# Mutating a minibinder against an archaeal DUF192 protein

A phenylalanine on a beta strand, with two more in a nearby loop, marked the site on our target, a DUF192 domain-containing protein from Archaea. The binder was a three-helix miniprotein of 70 residues. Every structure and binding change here was predicted by computation, not observed in an experiment.

Target sequence: MILNKTKNIVITAEMRVCRSIPSKLRGLMFSRKITDTGLVFVFDKAERRGLHMLFVFFPIDLVFLDNRKRIIEIKEHFLPFTVYYPREKAKYVLELPDGAVKRSGTEIGDFIMF

Starting binder, our first incumbent: MDEEEREFLEERLGWALGQERNAKSEEERAVFRAVVNSLRAQLAGDPRLAERYQHLAYRNFLEWRRALAQ

Predicted complex (target, then binder):
């Protein structure tokens, strides 16, 4: 599960951890819409990494975490066929169902447990 | 915009131009034309215009998907 520890609320009941290069490249590409599953991308170090939705066919929310799993950046309603280049260096990136950030009251500075 | 972001956007623009050029239908081409225009707007420093094209790309995708289902 992906939990907003600061707000004590479950963001998604299920999660998929993407650590390997193939799993990160695939992500949600060609997948069905996620509804109660989030993806957790784990990187070796915090970096600014561009993201794209070129083969993801439903909107999602993005949450960017530092090495302490604190939220440092949020992109809500990330649309198919768009790209996003984050402003902050992230150690973890969450790909969440569209609207999950708003529904959970999740905001920059909150801590995540997964 | 810093150089890392510009390089990322330019790489994506090159890819999108290829997709537009190689599109097999007018519906598909419309999707990638909107993607191209969104990226050009971002590179030109016009985030409002880029956002409009992003929404257009998604709307065009829904039409492309509908056309494929026929």
């Amino acid at each position: 599960m992906i939990l907003n520890k600061t707000k004590n609320i479950v963001i998604t009941a299920e999660m998929r951890v993407c650590r390997s290069i193939p799993s990160k490249l695939r992500g949600l590409m060609f997948s069905r819409k996620i509804t109660d599953t989030g993806l957790v991308f784990v990187f070796d170090k915090a970096e600014r990494r561009g993201l794209h939705m070129l083969f993801v066919f439903f909107p999602i929310d993005l949450v960017f975490l530092d090495n302490r799993k604190r939220i440092i950046e949020i992109k809500e309603h990330f649309l198919p066929f768009t790209v996003y280049y984050p402003r902050e260096k992230a150690k973890y990136v969450l790909e969440l169902p569209d609207g999950a950030v708003k529904r959970s009251g999740t905001e920059i500075g909150d801590f995540i447990m997964f | 915009m810093d150089e890392e972001e510009r390089e990322f956007l330019e790489e994506r623009l090159g890819w999108a131009l290829g997709q537009e050029r190689n599109a097999k239908s007018e519906e598909e081409r419309a999707v990638f034309r909107a993607v191209v225009n969104s990226l050009r707007a971002q590179l030109a420093g016009d985030p409002r215009l880029a956002e409009r094209y992003q929404h257009l790309a998604y709307r065009n995708f829904l039409e492309w998907r509908r056309a494929l289902a026929q």

1. The mutation under evaluation was Q54→E, in binder helix 3, and the candidate was predicted to bind more loosely than the incumbent. It exchanged a neutral amide for a negative charge, but neither design could be placed reliably on the target, so contacts offered no explanation.

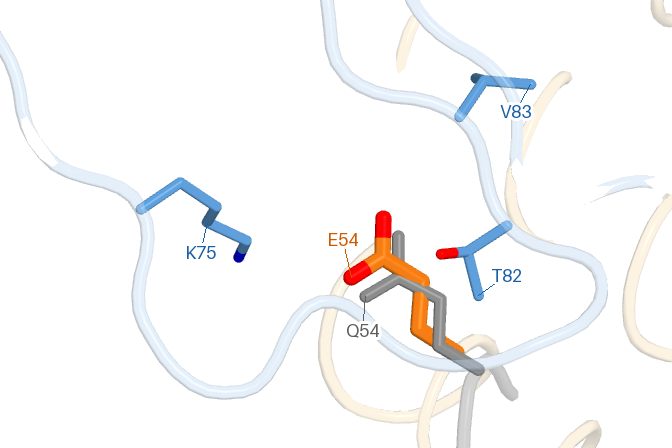
Q54→E near target K75, T82 and V83, with the old side chain gray, the new one orange and target residues blue. The close-ups each come from a single predicted structure, whose polar contacts are dashed; the text goes by what most predictions agree on, which may be fewer bonds.

2. Candidate Y58→W, also in helix 3, showed essentially no change in predicted affinity. The larger aromatic ring left the binding position just as uncertain, and the incumbent stayed.

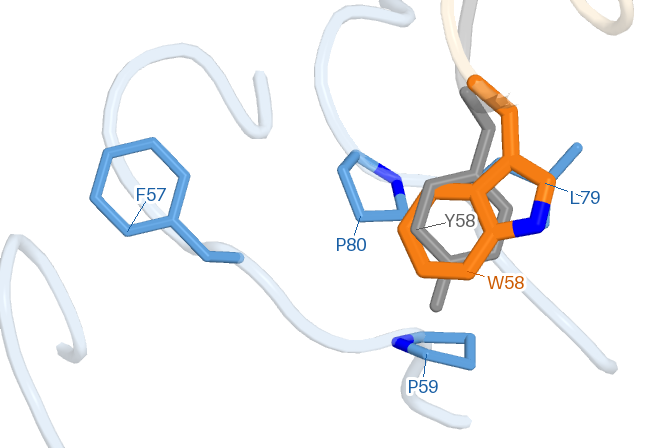
Y58→W near target F57, P59, L79 and P80.

3. With Q42→I in helix 2 and Q54→S in helix 3, the modelled grip loosened. One glutamine became branched and hydrophobic, the other short and polar. Without a dependable structure of the complex, neither could be singled out.

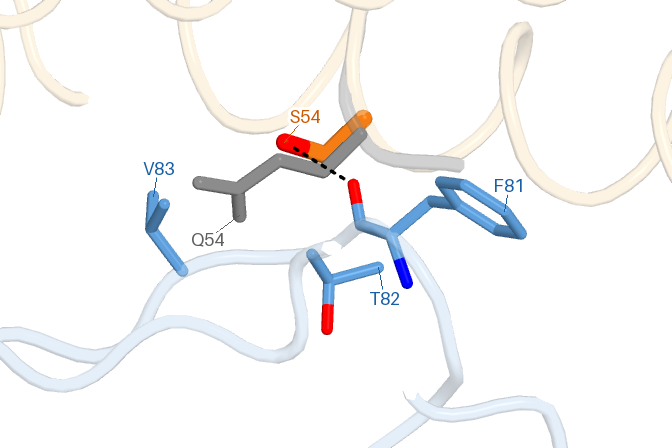
Q54→S near target F81, T82 and V83, with the old binder laid onto the new pose.

4. Introduced into the incumbent, F8→W in helix 1 and H55→R in helix 3 produced no net change in predicted binding. A bigger ring and a positive charge still left the binder without a settled position, and neither was kept.

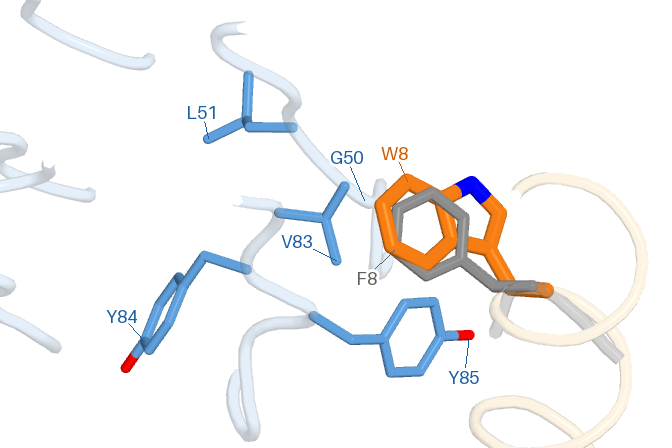
F8→W near target G50, L51, V83, Y84 and Y85.

5. Next came R12→M in helix 1 and F32→W in helix 2, and the result was a far tighter predicted binder, which became the incumbent. A well-defined complex now appeared: M12 lay against target H52 and V83, and W32 against target L54, F55 and F81. Plausibly, methionine avoided burying a charge while the broad indole covered a hydrophobic patch, though their shares of the gain were not separated.

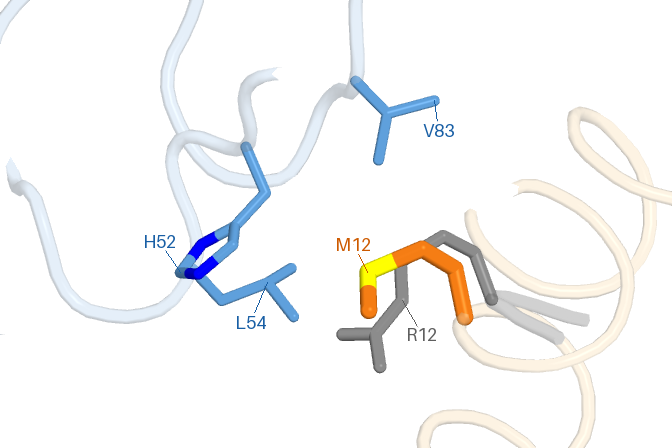
R12→M near target H52, L54 and V83.

6. The candidate with E5→V in helix 1 and R65→Y in helix 3 showed a loss in computed affinity. Valine kept the contact with target Y85 but could not replace glutamate's salt bridge to target R48. R65 had grazed target F57, whereas tyrosine found no lasting partner. The missing charge pair was one possible cause.

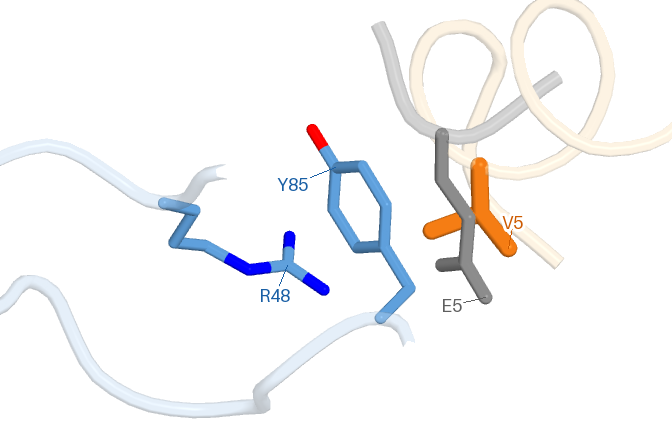
E5→V near target R48 and Y85.

7. With L9→P in helix 1 and R65→P in helix 3, the predicted grip loosened sharply. The old residues had only brushed target V83 and F57, respectively, yet the candidate lost its defined position. Proline lacks the backbone hydrogen-bond donor that a helix needs, so damage to the fold seemed likely.

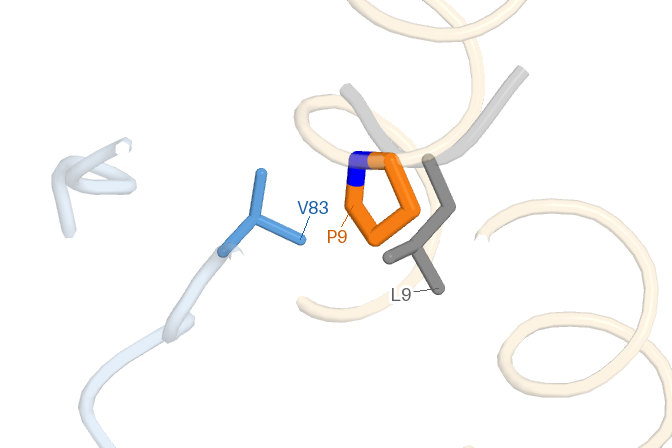
L9→P near target V83.

8. Introduced together, W32→F in helix 2 and F61→Y in helix 3 produced a loss in predicted binding. The smaller ring at position 32 kept target F81 but gave up target L54 and F55, while position 61 still met target F57 and F81. That suggested the indole's reach mattered, although the added hydroxyl may also have carried a cost.

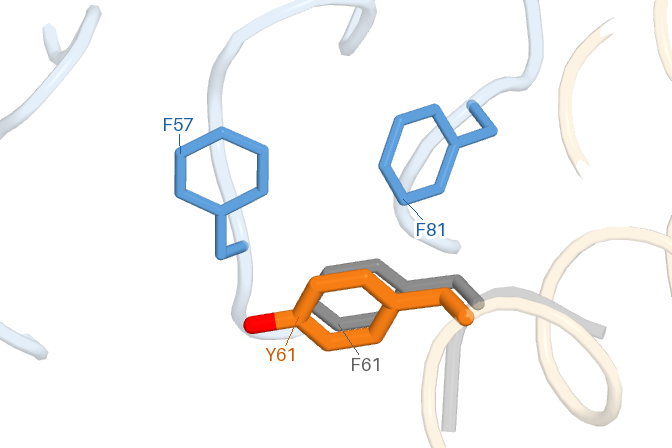
F61→Y near target F57 and F81.

9. Under evaluation next were E4→V in helix 1 and Q54→M in helix 3, and the candidate was predicted to bind far more loosely. E4 had skimmed target Y85 and Q54 had rested on target T82. With both made hydrophobic, the binder could no longer be placed reliably, which those modest contacts did not explain.

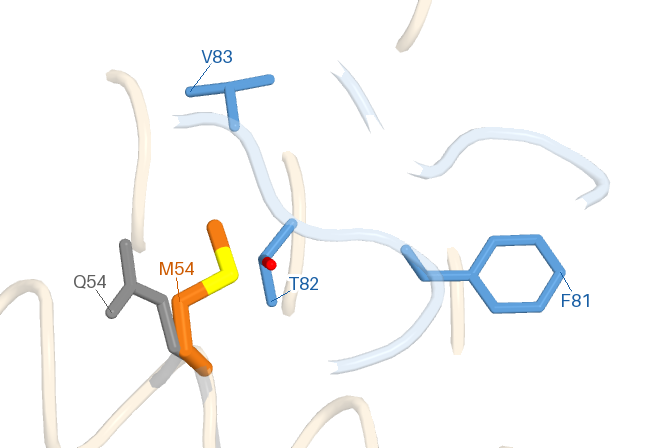
Q54→M near target F81, T82 and V83, with the candidate laid onto the earlier design's pose.

10. Candidate Q19→R, in helix 1, came out about level in predicted affinity. Glutamine had only just reached target F55, and the longer arginine lay properly against it. The fuller contact brought no evident benefit, so glutamine stayed.

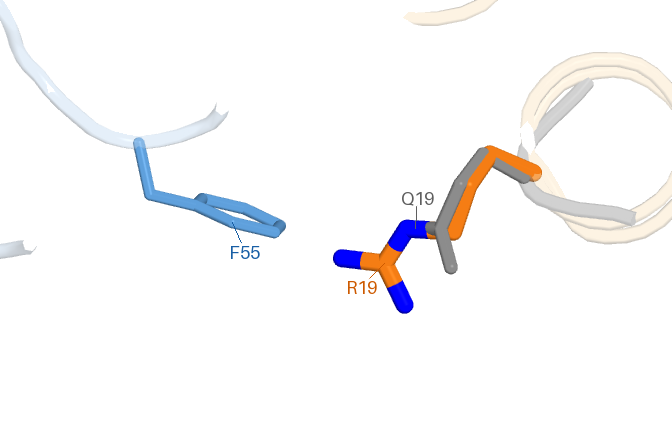
Q19→R near target F55.

11. With Q54→E in helix 3, now made in the incumbent carrying M12 and W32, the modelled grip tightened, and the mutation was kept. Glutamate rested on target T82 as glutamine had. Elsewhere, binder Q19 settled onto target F55 and binder H55 left target L79. These shifts gave no clear cause, but the same mutation had fared worse in the starting design, so its effect depended on the surrounding sequence.

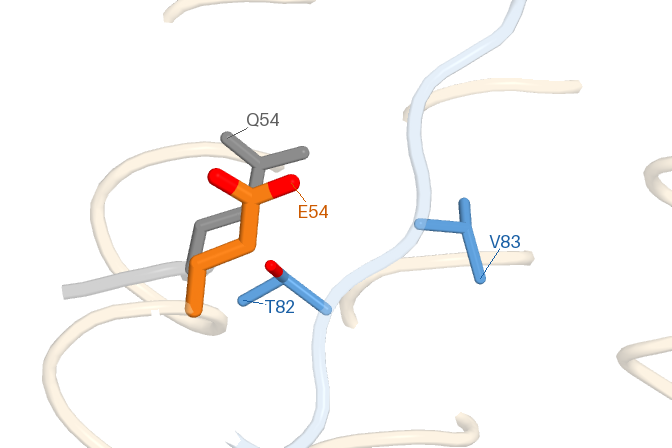
Q54→E near target T82 and V83.

12. Introduced into helix 1, E4→D and E5→K produced a gain in predicted binding, and both were carried forward. Position 4 still only brushed target Y85, and lysine leaned on that ring as E5 had. Lysine's long, positively tipped chain can suit an aromatic face, but the unchanged contacts left the reason open.

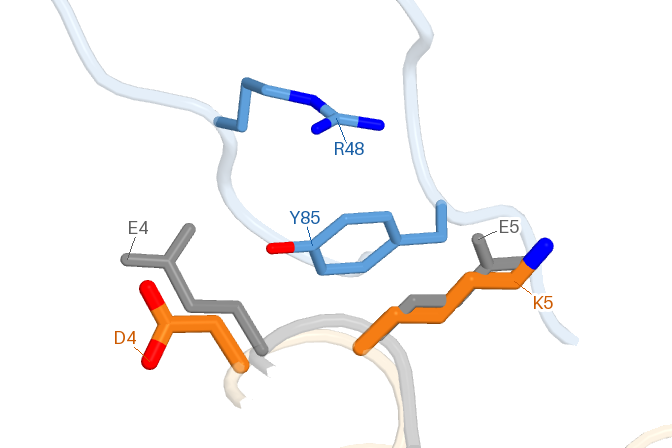
E5→K and E4→D near target R48 and Y85.

13. The next pair was V35→E in helix 2 and F61→Y in helix 3, and the result was a far looser predicted binder. Valine had sat against target F81; glutamate met both F81 and target L54. Position 61 kept its partners, while binder W15 lost target H52 and binder Y58 lost target L79. Pressing a carboxylate onto hydrophobic surface was probably costly, though the tyrosine could not be cleared.

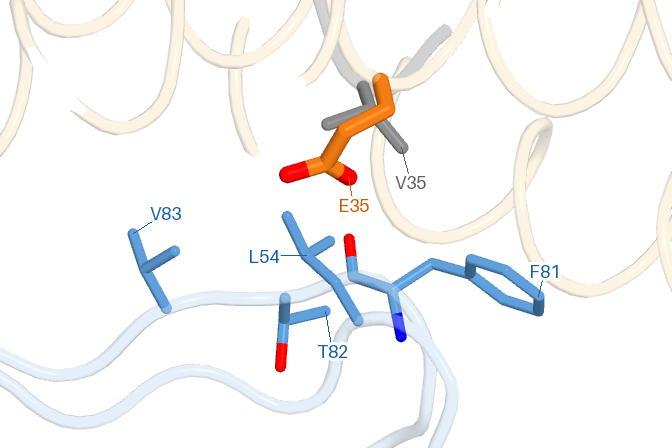
V35→E near target L54, F81, T82 and V83.

14. The candidate with Q19→W in helix 1 and Q42→V in helix 2 showed a large loss in computed affinity. W19 reached target L54 as well as F55, but binder W15 came away from target M29, H52 and L54. Position 42 lost its faint contact with target V83. Two tryptophans a helical turn apart may have crowded the interface.

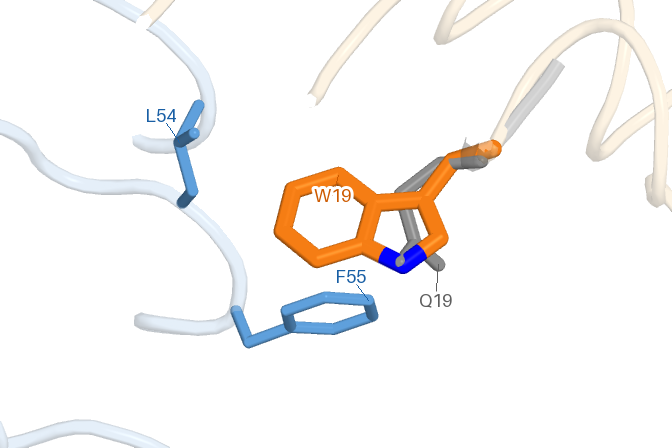
Q19→W near target L54 and F55.

15. With F8→N in helix 1, the predicted grip loosened drastically. Phenylalanine had nestled among target G50, L51, V83 and Y85, and with the small, polar asparagine no reliable complex remained. Because the mutation came alone, it pointed to this ring as an anchor.

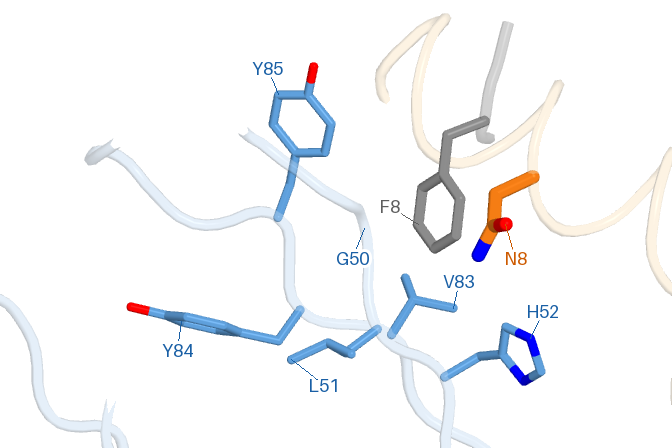
F8→N near target G50, L51, V83 and Y85.

16. Introduced into the incumbent, Q19→M in helix 1 and V31→M in helix 2 produced a large loss in predicted binding. M19 only grazed target F55, where glutamine had made fuller contact, and M31 stayed on target F81. Binder W15 lost target M29 and H52, while binder Y58 gained target P59. The interface had shifted, but neither methionine could be blamed alone.

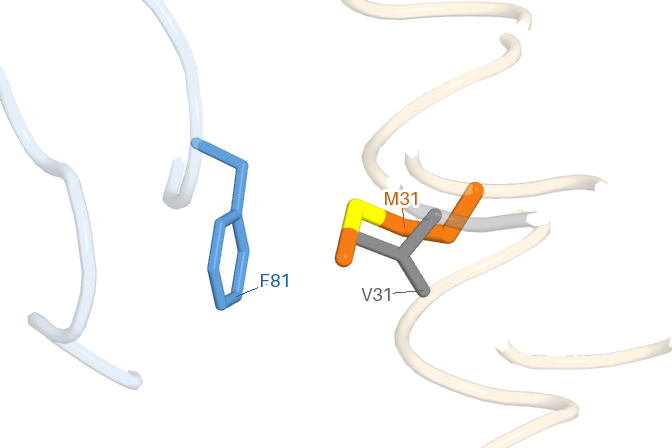
V31→M near target F81.

17. Then W15→I in helix 1 and V31→L in helix 2 were evaluated, giving a tighter predicted binder and a new incumbent. Tryptophan had covered target M29, H52, L54 and F55, whereas isoleucine scarcely reached target L54. Leucine kept position 31 on target F81, and binder V35 lost its contact with that ring. Binding was thus expected to improve despite the lost contacts, perhaps because leucine fitted better or because removing bulk relieved strain.

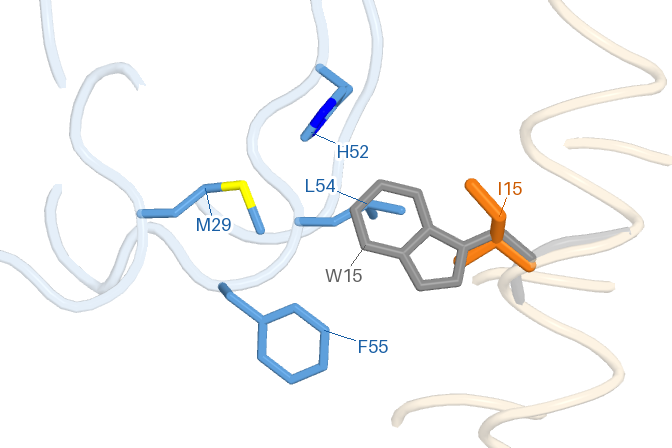
W15→I near target M29, H52, L54 and F55.

18. Candidate W32→Y, in helix 2, showed a loss in predicted affinity. Tyrosine held target F81 but released target L54 and F55, just as phenylalanine had. Binder I15 closed onto target L54 and binder V35 returned to target F81, without making up the difference. This single mutation supported the inference that the patch called for tryptophan's breadth.

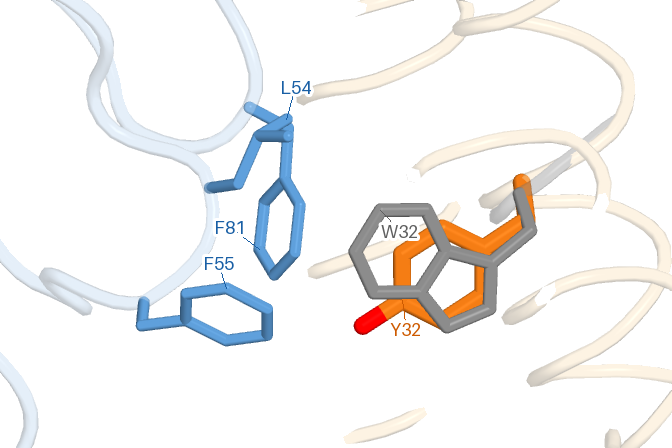
W32→Y near target L54, F55 and F81.

The best design overall was candidate 17, carrying E4→D, E5→K, R12→M, W15→I, V31→L, F32→W and Q54→E. It was predicted to bind far better than the start, with a confidently modelled interface.

Final binder: MDEDKREFLEEMLGIALGQERNAKSEEERALWRAVVNSLRAQLAGDPRLAERYEHLAYRNFLEWRRALAQ

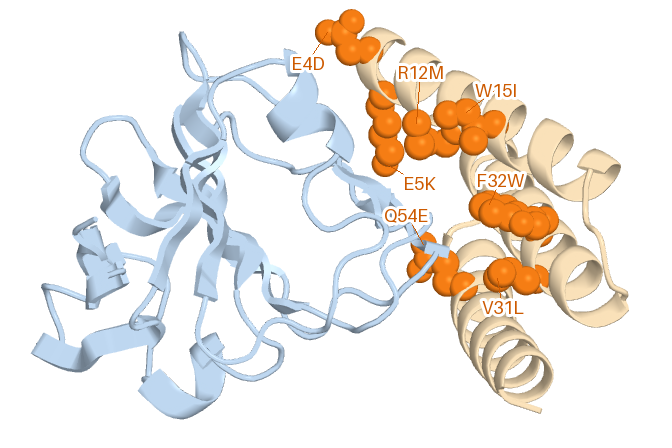
The final complex, with the target pale blue, the binder pale orange and the side chains that differ from the start as orange spheres.

So what did this target want from a binder? The predictions favored two aromatic anchors, each supported by a single mutation: phenylalanine at binder position 8, among target G50, L51, V83 and Y85, and tryptophan at 32, spanning target L54, F55 and F81. Hydrophobic side chains filled in around them, with M12 on target H52 and V83, L39 on target V83, L31 and F61 on target F81, and Y58 on target L79 and P80. Their individual contributions were less certain. Polar residues completed the interface: D2 formed a salt bridge with target R48, while K5, Q19 and E54 lay against target Y85, F55 and T82, respectively.

The predictions disfavored a small polar residue at binder position 8 and smaller rings at 32. Paired mutations also argued, less directly, against prolines in the helices, a charge at 35 facing the hydrophobic patch, and large hydrophobic residues at 19. Above all, they favored keeping the two anchors seated, since added contact elsewhere did not reliably improve predicted binding.